The starting design was a 126-residue nanobody set against a helix and a neighbouring strand of NikR, the nickel-responsive transcriptional regulator of Methanobacterium spitsbergense. All structures and binding outcomes described here were computed, not measured in an experiment.

The target sequence, possibly a single domain: MSLPTKLLNKFDNMLGDRRYRSRSNGVQDAMKNYIEQYESINEIKGEEVGTIFILYDHHSRVLENIICIQNEYHMYINSVMHTHVTDNQSLEVIIVKGDIKYITNISDKLMGLNGVEEVKLTTILIDSK

The starting nanobody: QVQLQESGGGLVMTGGSLRLSCAVSGRTRSVLNAAWFRQAPGKEREFVSGMNWYTGSTYSADSVKDRFTISRDKTKNTVYLQMNSLKPEDTAVYYCAAATEAFNLKKKDESRYAYWGQGTQVTVSS

Folding the sequences together gives this model.
């Protein structure tokens, strides 16, 4: 790879200031940072793992609708946990994995149900090798 | 770490329009909800309009829902607030906010938003 000498000299000076062990390590980090910036700007698809917390009134008939949504998106749902938290309220915790667009659609549909008091989705991006 | 920078504020006459922009940078894939808040002199900061980042679902405060529209450019990490039919009561510093959780936008609490811009002044004169 051929680079302008002026640019390379500036880069090498920065690598020294930041205590990089080699030019290759510095270039690798620079490329990683540039790729991450590009992906952020272009909203590139990725695989996410997330949790959806669903607080709902278990005296309402909303559970049937929750189950319908879970069945519609079954390919993205890895596990479901259920517990009662008060006399009137239940909590479900759903582990989801897949494209962020579909995972967000699950939470959005749940937010629209009557009898659902709170929905919270949190995600972590999984790096693939 | 998410950084937000607002722009587009200024002075406008009653009945006029402005479009605010919020550039989102850093770990933008962590952003799941975005919103605009505003703070008038001597008042507490209040929710204006919010959206789910990926689905595009929106919710706006009753005082602005027929006049203000939140949106984003799918090809850029930019959130917009189109403000129409502006009134003197809309005079405030407008803040862009982002959350790393998705939640019902009717939950207007500013504490749900982890990242904030520095604000842009909007002044509506008679």
């Amino acid at each position: 790879m051929s680079l302008p000498t002026k640019l390379l000299n500036k880069f090498d000076n920065m690598l020294g200031d930041r205590r990089y062990r080699s030019r290759s390590n510095g270039v690798q980090d620079a490329m990683k940072n540039y790729i991450e910036q590009y992906e952020s700007i272009n909203e590139i698809k990725g695989e996410e793992v997330g949790t959806i917390f669903i607080l709902y009134d278990h005296h309402s008939r909303v559970l049937e609708n929750i189950i319908c949504i879970q069945n519609e998106y079954h390919m993205y749902i890895n596990s479901v946990m259920h517990t009662h938290v008060t006399d009137n309220q239940s909590l479900e915790v759903i582990i989801v994995k897949g494209d962020i667009k579909y995972i967000t659609n699950i939470s959005d549909k749940l937010m629209g149900l009557n009898g659902v008091e709170e929905v919270k989705l949190t995600t972590i991006l999984i790096d693939s090798k | 770490q998410v950084q937000l920078q607002e722009s587009g504020g200024g002075l406008v006459m009653t009945g006029g329009s402005l479009r605010l922009s919020c550039a989102v940078s850093g770990r933008t894939r962590s952003v799941l909800n975005a919103a605009w808040f505003r703070q008038a002199p001597g008042k507490e900061r209040e929710f204006v309009s919010g959206m789910n980042w990926y689905t595009g679902s929106t919710y706006s405060a009753d005082s602005v829902k027929d006049r203000f529209t939140i949106s984003r450019d799918k090809t850029k990490n930019t959130v917009y607030l189109q403000m129409n039919s502006l009134k003197p009561e809309d005079t405030a510093v407008y803040y862009c906010a982002a959350a790393t959780e998705a939640f019902n936008l009717k939950k207007k609490d500013e504490s749900r938003y982890a990242y904030w811009g520095q604000g842009t002044q909007v002044t509506v004169s008679s």

Residues are numbered sequentially along each chain, not by an antibody scheme. In CDR3, Ala102 made a backbone-to-backbone hydrogen bond with target Leu121, Glu101 formed a salt bridge with target Lys120, and Lys107 and Arg112 both paired with target Glu118. From CDR2, Tyr54, Thr55 and Ser57 lined the target helix between Ile100 and Asp108. In CDR1, Leu32 lay against target Ile100 and Leu121, Thr28 hydrogen-bonded to target Ser40, and Arg29 paired with target Glu48. This design was the first reference, and each candidate was built from and compared with the reference of the moment.

The first candidate carried Leu32→Ile, altering the side chain that rested on target Ile100 and Leu121. It was predicted to bind more weakly and was set aside. Isoleucine lost both contacts and only grazed target Thr104 and Thr123. Branching closer to the backbone probably put the same nonpolar bulk in a less useful place.

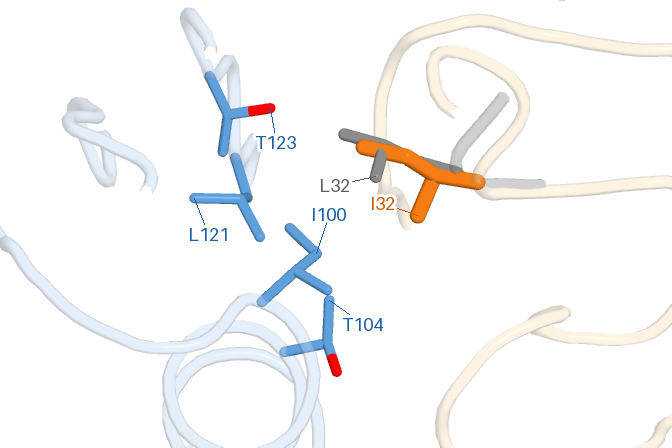
Leu32→Ile beside target Ile100, Thr104, Leu121 and Thr123, with the old side chain gray, the new one orange and target residues blue. In every panel, a dashed line is a polar contact in that particular model; the description keeps to bonds found in a majority of the models.

Ala102→Met lengthened a residue whose only partner was target Leu121. Predicted affinity was higher, and this candidate became the reference. Methionine kept the backbone hydrogen bond and the packing at Leu121 while reaching target Thr104, Ser107, Asp108 and Met111. Its long, flexible side chain appeared to fill space between strand and helix that alanine had left empty.

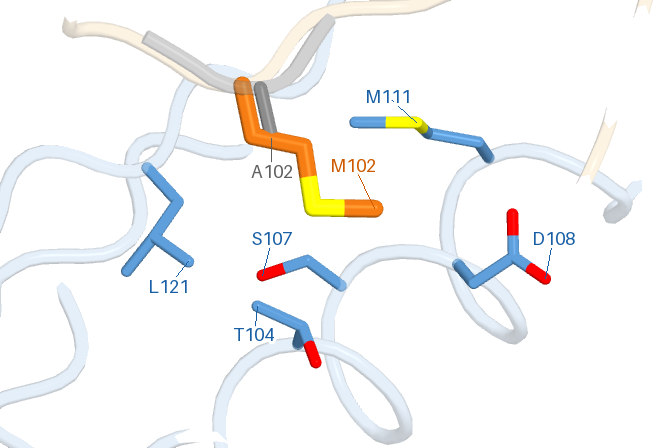
Ala102→Met among target Thr104, Ser107, Asp108, Met111 and Leu121.

Ser30→Arg in CDR1 and Asn52→His in CDR2 came together, replacing two residues with no lasting hold on the target. The modelled interaction got stronger, and both were carried forward. His52 hydrogen-bonded to target Asp108 and leaned on Met111, and binder Thr55 gained its own bond to that aspartate. Arg30 merely brushed target residues 123 to 125. The contacts suggested a larger part for histidine, but neither change was tested alone.

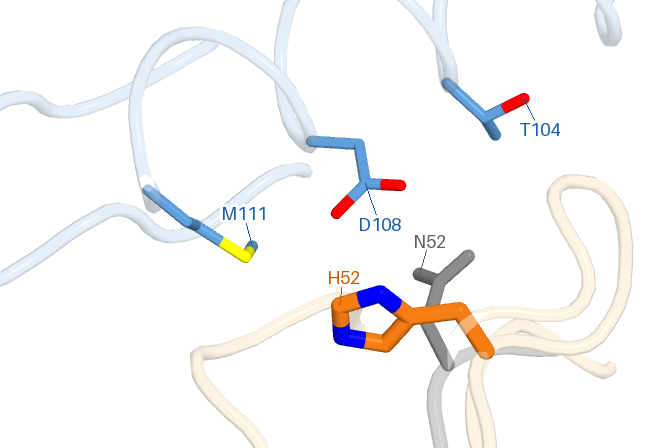
Asn52→His with target Thr104, Asp108 and Met111.

Met102→Ser shortened the side chain that stretched from target Leu121 to the helix. This was expected to reduce affinity greatly, so methionine stayed. Serine retained the backbone bond and contact with Leu121 but gave up all four helix partners, and binder Arg29 lost a contact with target Glu36. A contact gained between binder Thr55 and target Asn105 apparently did little to offset the vacated space.

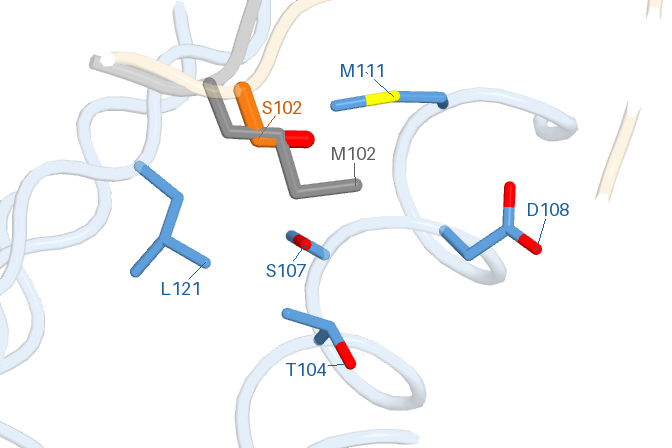
Met102→Ser with target Thr104, Ser107, Asp108, Met111 and Leu121.

The next candidate combined Arg30→Ala with Tyr54→Thr. The arginine had skimmed the target strand, while the tyrosine had covered target Ile100 and Thr104. Predicted affinity was far lower, and neither change was kept. Ala30 made no persistent contact, and Thr54 reached only Thr104. Uncovering the nonpolar Ile100 was a plausible cost, though it could not be separated from the loss of arginine.

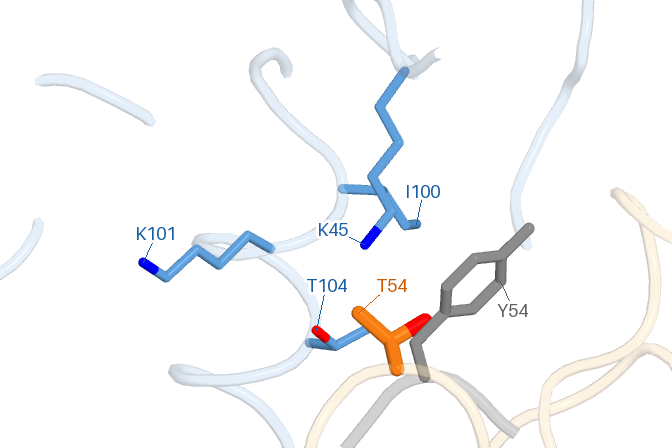
Tyr54→Thr near target Lys45, Ile100, Lys101 and Thr104.

Thr100→Val exchanged a hydroxyl for a methyl group in a CDR3 residue that lightly touched target Leu121. The modelled interaction was essentially unchanged, and the reference stood. Valine had no regular partner on the target, consistent with a side chain that contributed little to recognition.

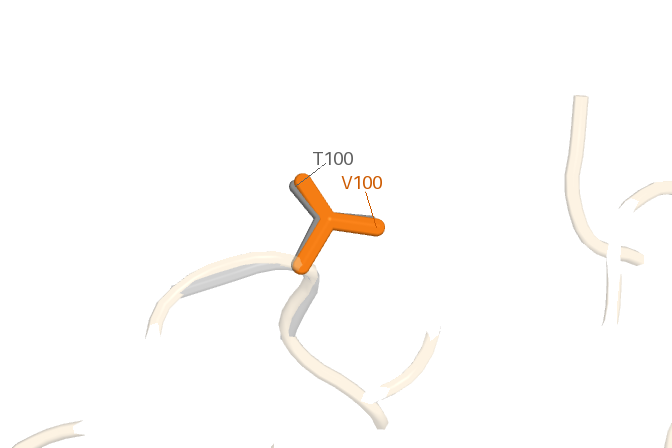
Thr100→Val, with the old binder laid onto the new pose and no target residue near enough to draw.

Met102→Leu put another nonpolar residue where methionine met target Thr104, Ser107, Asp108, Met111 and Leu121. The candidate was predicted to bind much more weakly and was dropped. Leucine preserved the backbone bond but missed Ser107 and Asp108, and binder Tyr54 came away from target Thr104. Hydrophobicity alone seemed insufficient, perhaps because a forked side chain could not follow the path of a slender one.

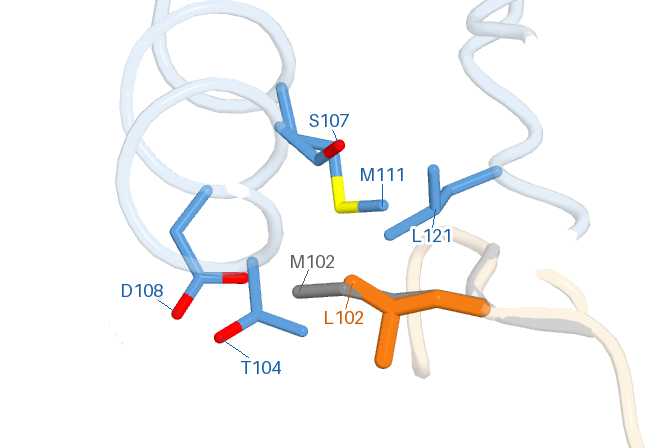
Met102→Leu amid target Thr104, Ser107, Asp108, Met111 and Leu121.

With Tyr54→Arg, a charged chain replaced the ring lying over target Ile100 and Thr104. The modelled interaction got weaker, and tyrosine was retained. Arginine touched the same residues, and binder Glu101 even gained a hydrogen bond to target Thr122, so the contacts alone did not explain the result. A rigid ring may have covered this patch better than a mobile, strongly hydrated side chain.

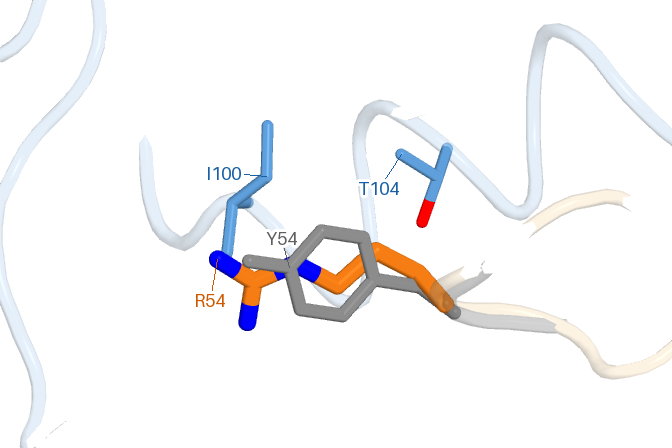
Tyr54→Arg beside target Ile100 and Thr104.

Met102→Asn brought an amide into methionine's place between the target helix and Leu121. Predicted affinity fell sharply, leaving the reference as it was. Asparagine kept the Leu121 contacts and hydrogen-bonded to target Ser107 and Asp108, but no longer packed along the helix. Binder Ser57 also lost its bond to Asp108, and binder Arg29 its contact with target Glu36. The new bonds probably could not repay the lost packing and the cost of stripping water from an amide.

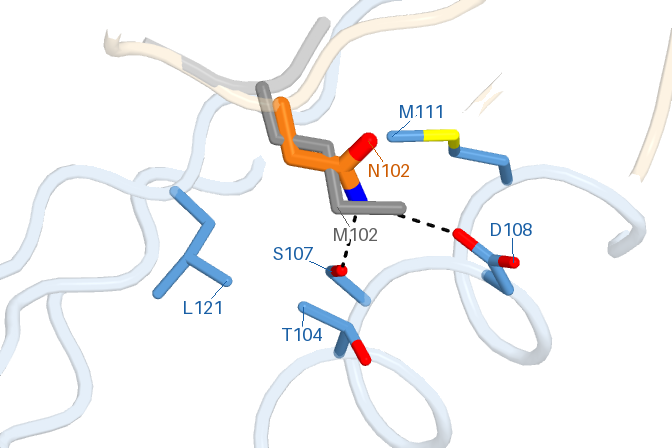
Met102→Asn with target Thr104, Ser107, Asp108, Met111 and Leu121.

In CDR3, Asn104→Asp added a negative charge to a residue resting against target Met111. Predicted affinity stayed about level, and the change was not adopted. Aspartate, nearly identical in shape, made the same contact, suggesting that size mattered more than charge in this setting.

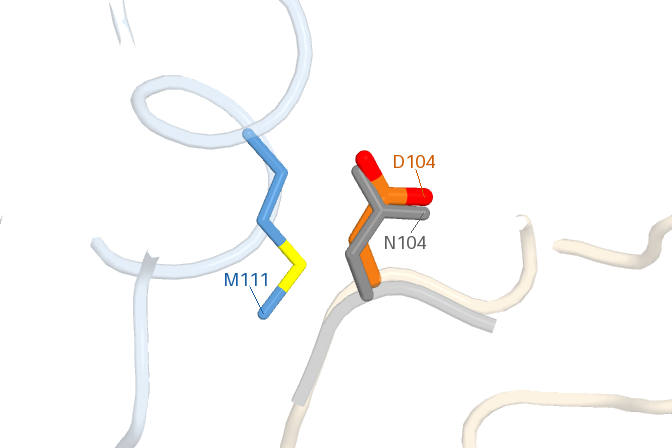
Asn104→Asp next to target Met111.

Leu32→Phe enlarged the CDR1 side chain that sat on target Ile100 and Leu121. This candidate was predicted to bind more tightly and took over as the reference. The ring lay across target Ile100, Thr104 and Thr123, plausibly spanning helix and strand better than leucine or isoleucine had. Elsewhere, binder Glu101 recovered the salt bridge to target Lys120 seen at the start, and binder Asn104 gained a hydrogen bond to the backbone of target Val119.

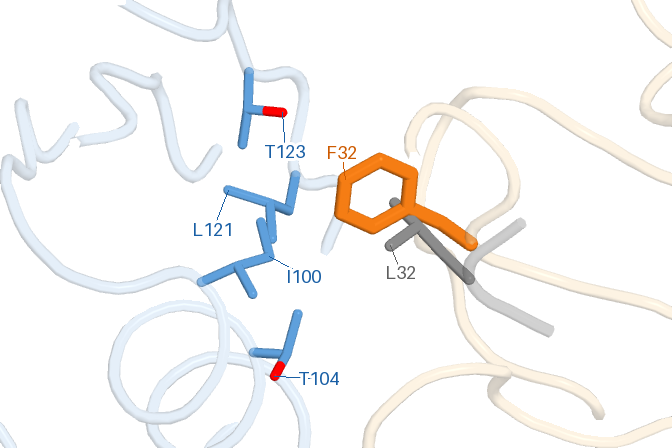
Leu32→Phe among target Ile100, Thr104, Leu121 and Thr123.

Tyr54→Ile substituted a branched aliphatic group for the ring on target Ile100 and Thr104. The change was expected to reduce affinity and was discarded. Isoleucine kept both partners, but binder Phe32 lost touch with target Thr123. New links from binder Arg29 to target Glu39 and from binder Asn77 to target Ser40 did not compensate. Tyrosine's broad face may have fitted the helix better and helped to seat Phe32.

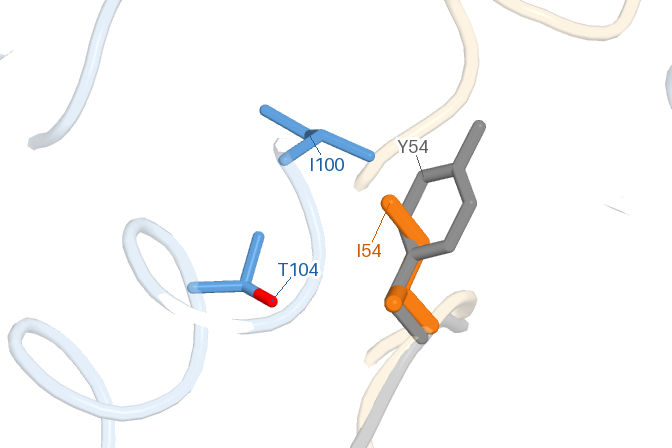
Tyr54→Ile beside target Ile100 and Thr104.

Arg30→Leu was then paired with Phe32→Tyr. In the current reference, Arg30 formed a salt bridge with target Glu48 and a hydrogen bond with Thr123, while Phe32 covered target Ile100, Thr104 and Thr123. Predicted affinity was lower, and the pair was rejected. Leu30 traded the polar links for packing on target Leu125. Tyr32 kept the ring's contacts, adding target Leu121 and a hydrogen bond to Thr123, but binder Asn104 lost its bond to target Val119. The missing salt bridge may have outweighed these gains, although either change could have been responsible.

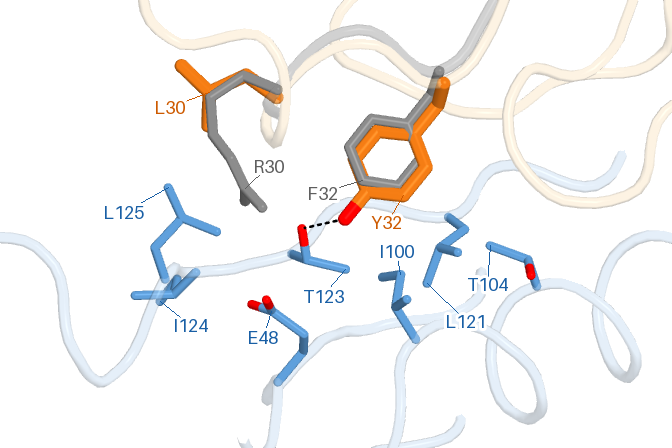
Arg30→Leu and Phe32→Tyr with target Glu48, Ile100, Thr104, Leu121, Thr123 and Leu125.

Phe32→His and Tyr54→Phe altered both rings that met target Ile100 and Thr104, the first of which also reached Thr123. The modelled interaction weakened, so the reference was kept. His32 hydrogen-bonded to Thr123 but left Thr104, whereas Phe54 retained tyrosine's partners. The nanobody also shifted, losing the links from its Arg30 to target Glu48 and Thr123 and from its Asn104 to target Val119. The smaller, more polar histidine was a possible cause, but a role for the tyrosine hydroxyl could not be excluded.

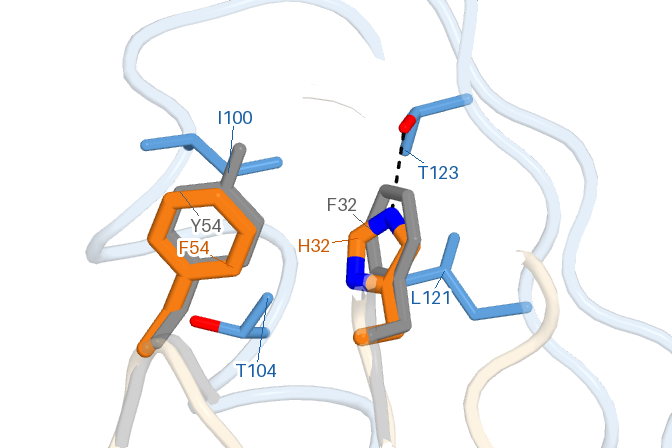
Phe32→His and Tyr54→Phe near target Ile100, Thr104, Leu121 and Thr123, with the old binder laid onto the new pose.

Arg30→His changed only the residue bonded to target Glu48 and Thr123. The candidate was predicted to bind about as tightly as the reference, which remained in place. Histidine hydrogen-bonded to both partners and lay against Glu48, while binder Asn104 moved its bond from the backbone of target Val119 to that of Met111. Another polar side chain could apparently stand in for arginine when it served the same partners.

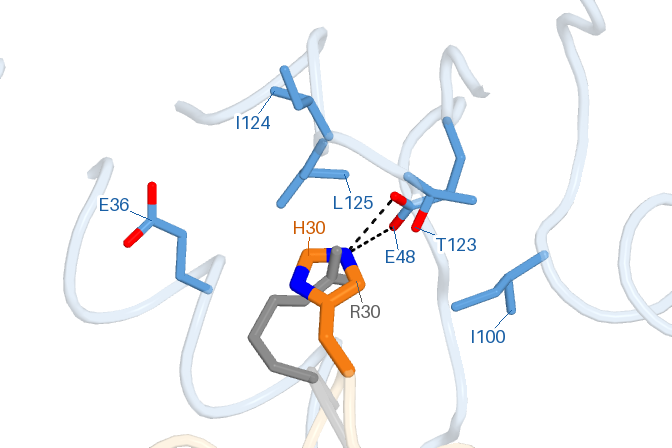
Arg30→His with target Glu36, Glu48, Ile100, Thr123, Ile124 and Leu125.

Asn104→Phe replaced the binder amide that touched target Met111 and bonded to the backbone of Val119. The modelled interaction became far weaker, and asparagine stayed. The ring lay against target Met111, Glu117 and Glu118 but could not supply that bond. Binder His52 and Thr55 lost their hydrogen bonds to target Asp108, as did binder Arg30 to target Thr123. The extra bulk probably disturbed the fit well beyond its own site.

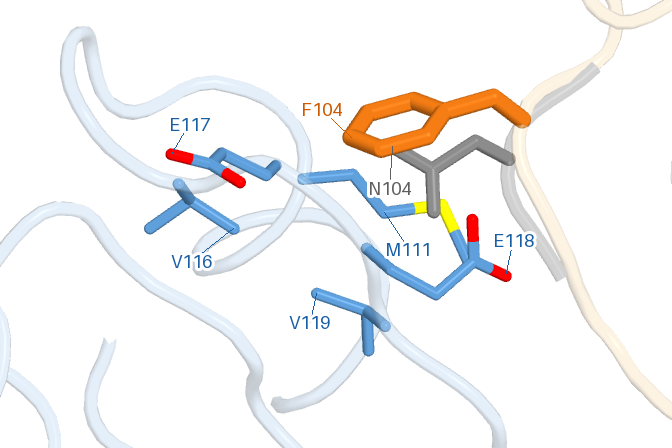
Asn104→Phe among target Met111, Val116, Glu117, Glu118 and Val119.

The best design overall combined Ser30→Arg, Leu32→Phe, Asn52→His and Ala102→Met. It was predicted to bind far more tightly than the starting nanobody, and its interface was modelled with confidence.

Its sequence: QVQLQESGGGLVMTGGSLRLSCAVSGRTRRVFNAAWFRQAPGKEREFVSGMHWYTGSTYSADSVKDRFTISRDKTKNTVYLQMNSLKPEDTAVYYCAAATEMFNLKKKDESRYAYWGQGTQVTVSS

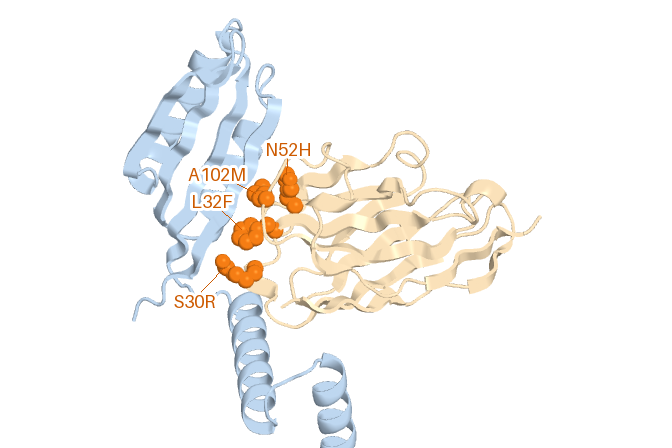
The final complex, with the target pale blue, the binder pale orange and the side chains that differ from the start as orange spheres.

The predictions favored a binder that filled the space between the target's helix and strand and surrounded it with polar contacts. Binder position 102 called for long, unbranched methionine, its backbone bonded to target Leu121. Aromatic rings did best over target Ile100 and Thr104, with phenylalanine at binder position 32 and tyrosine at 54. Around this core, binder His52, Thr55 and Ser57 hydrogen-bonded to target Asp108. Binder Arg29 and Arg30 met target Glu48, with histidine serving about equally at 30, and binder Glu101 and Arg112 paired with target Lys120 and Glu118, respectively.

The models argued against short, polar or branched residues at binder position 102, isoleucine at 32, giving up the ring at 54, and a bulky ring at 104, where compact asparagine or aspartate sufficed. They also cautioned against trading well-fitted packing for additional hydrogen bonds.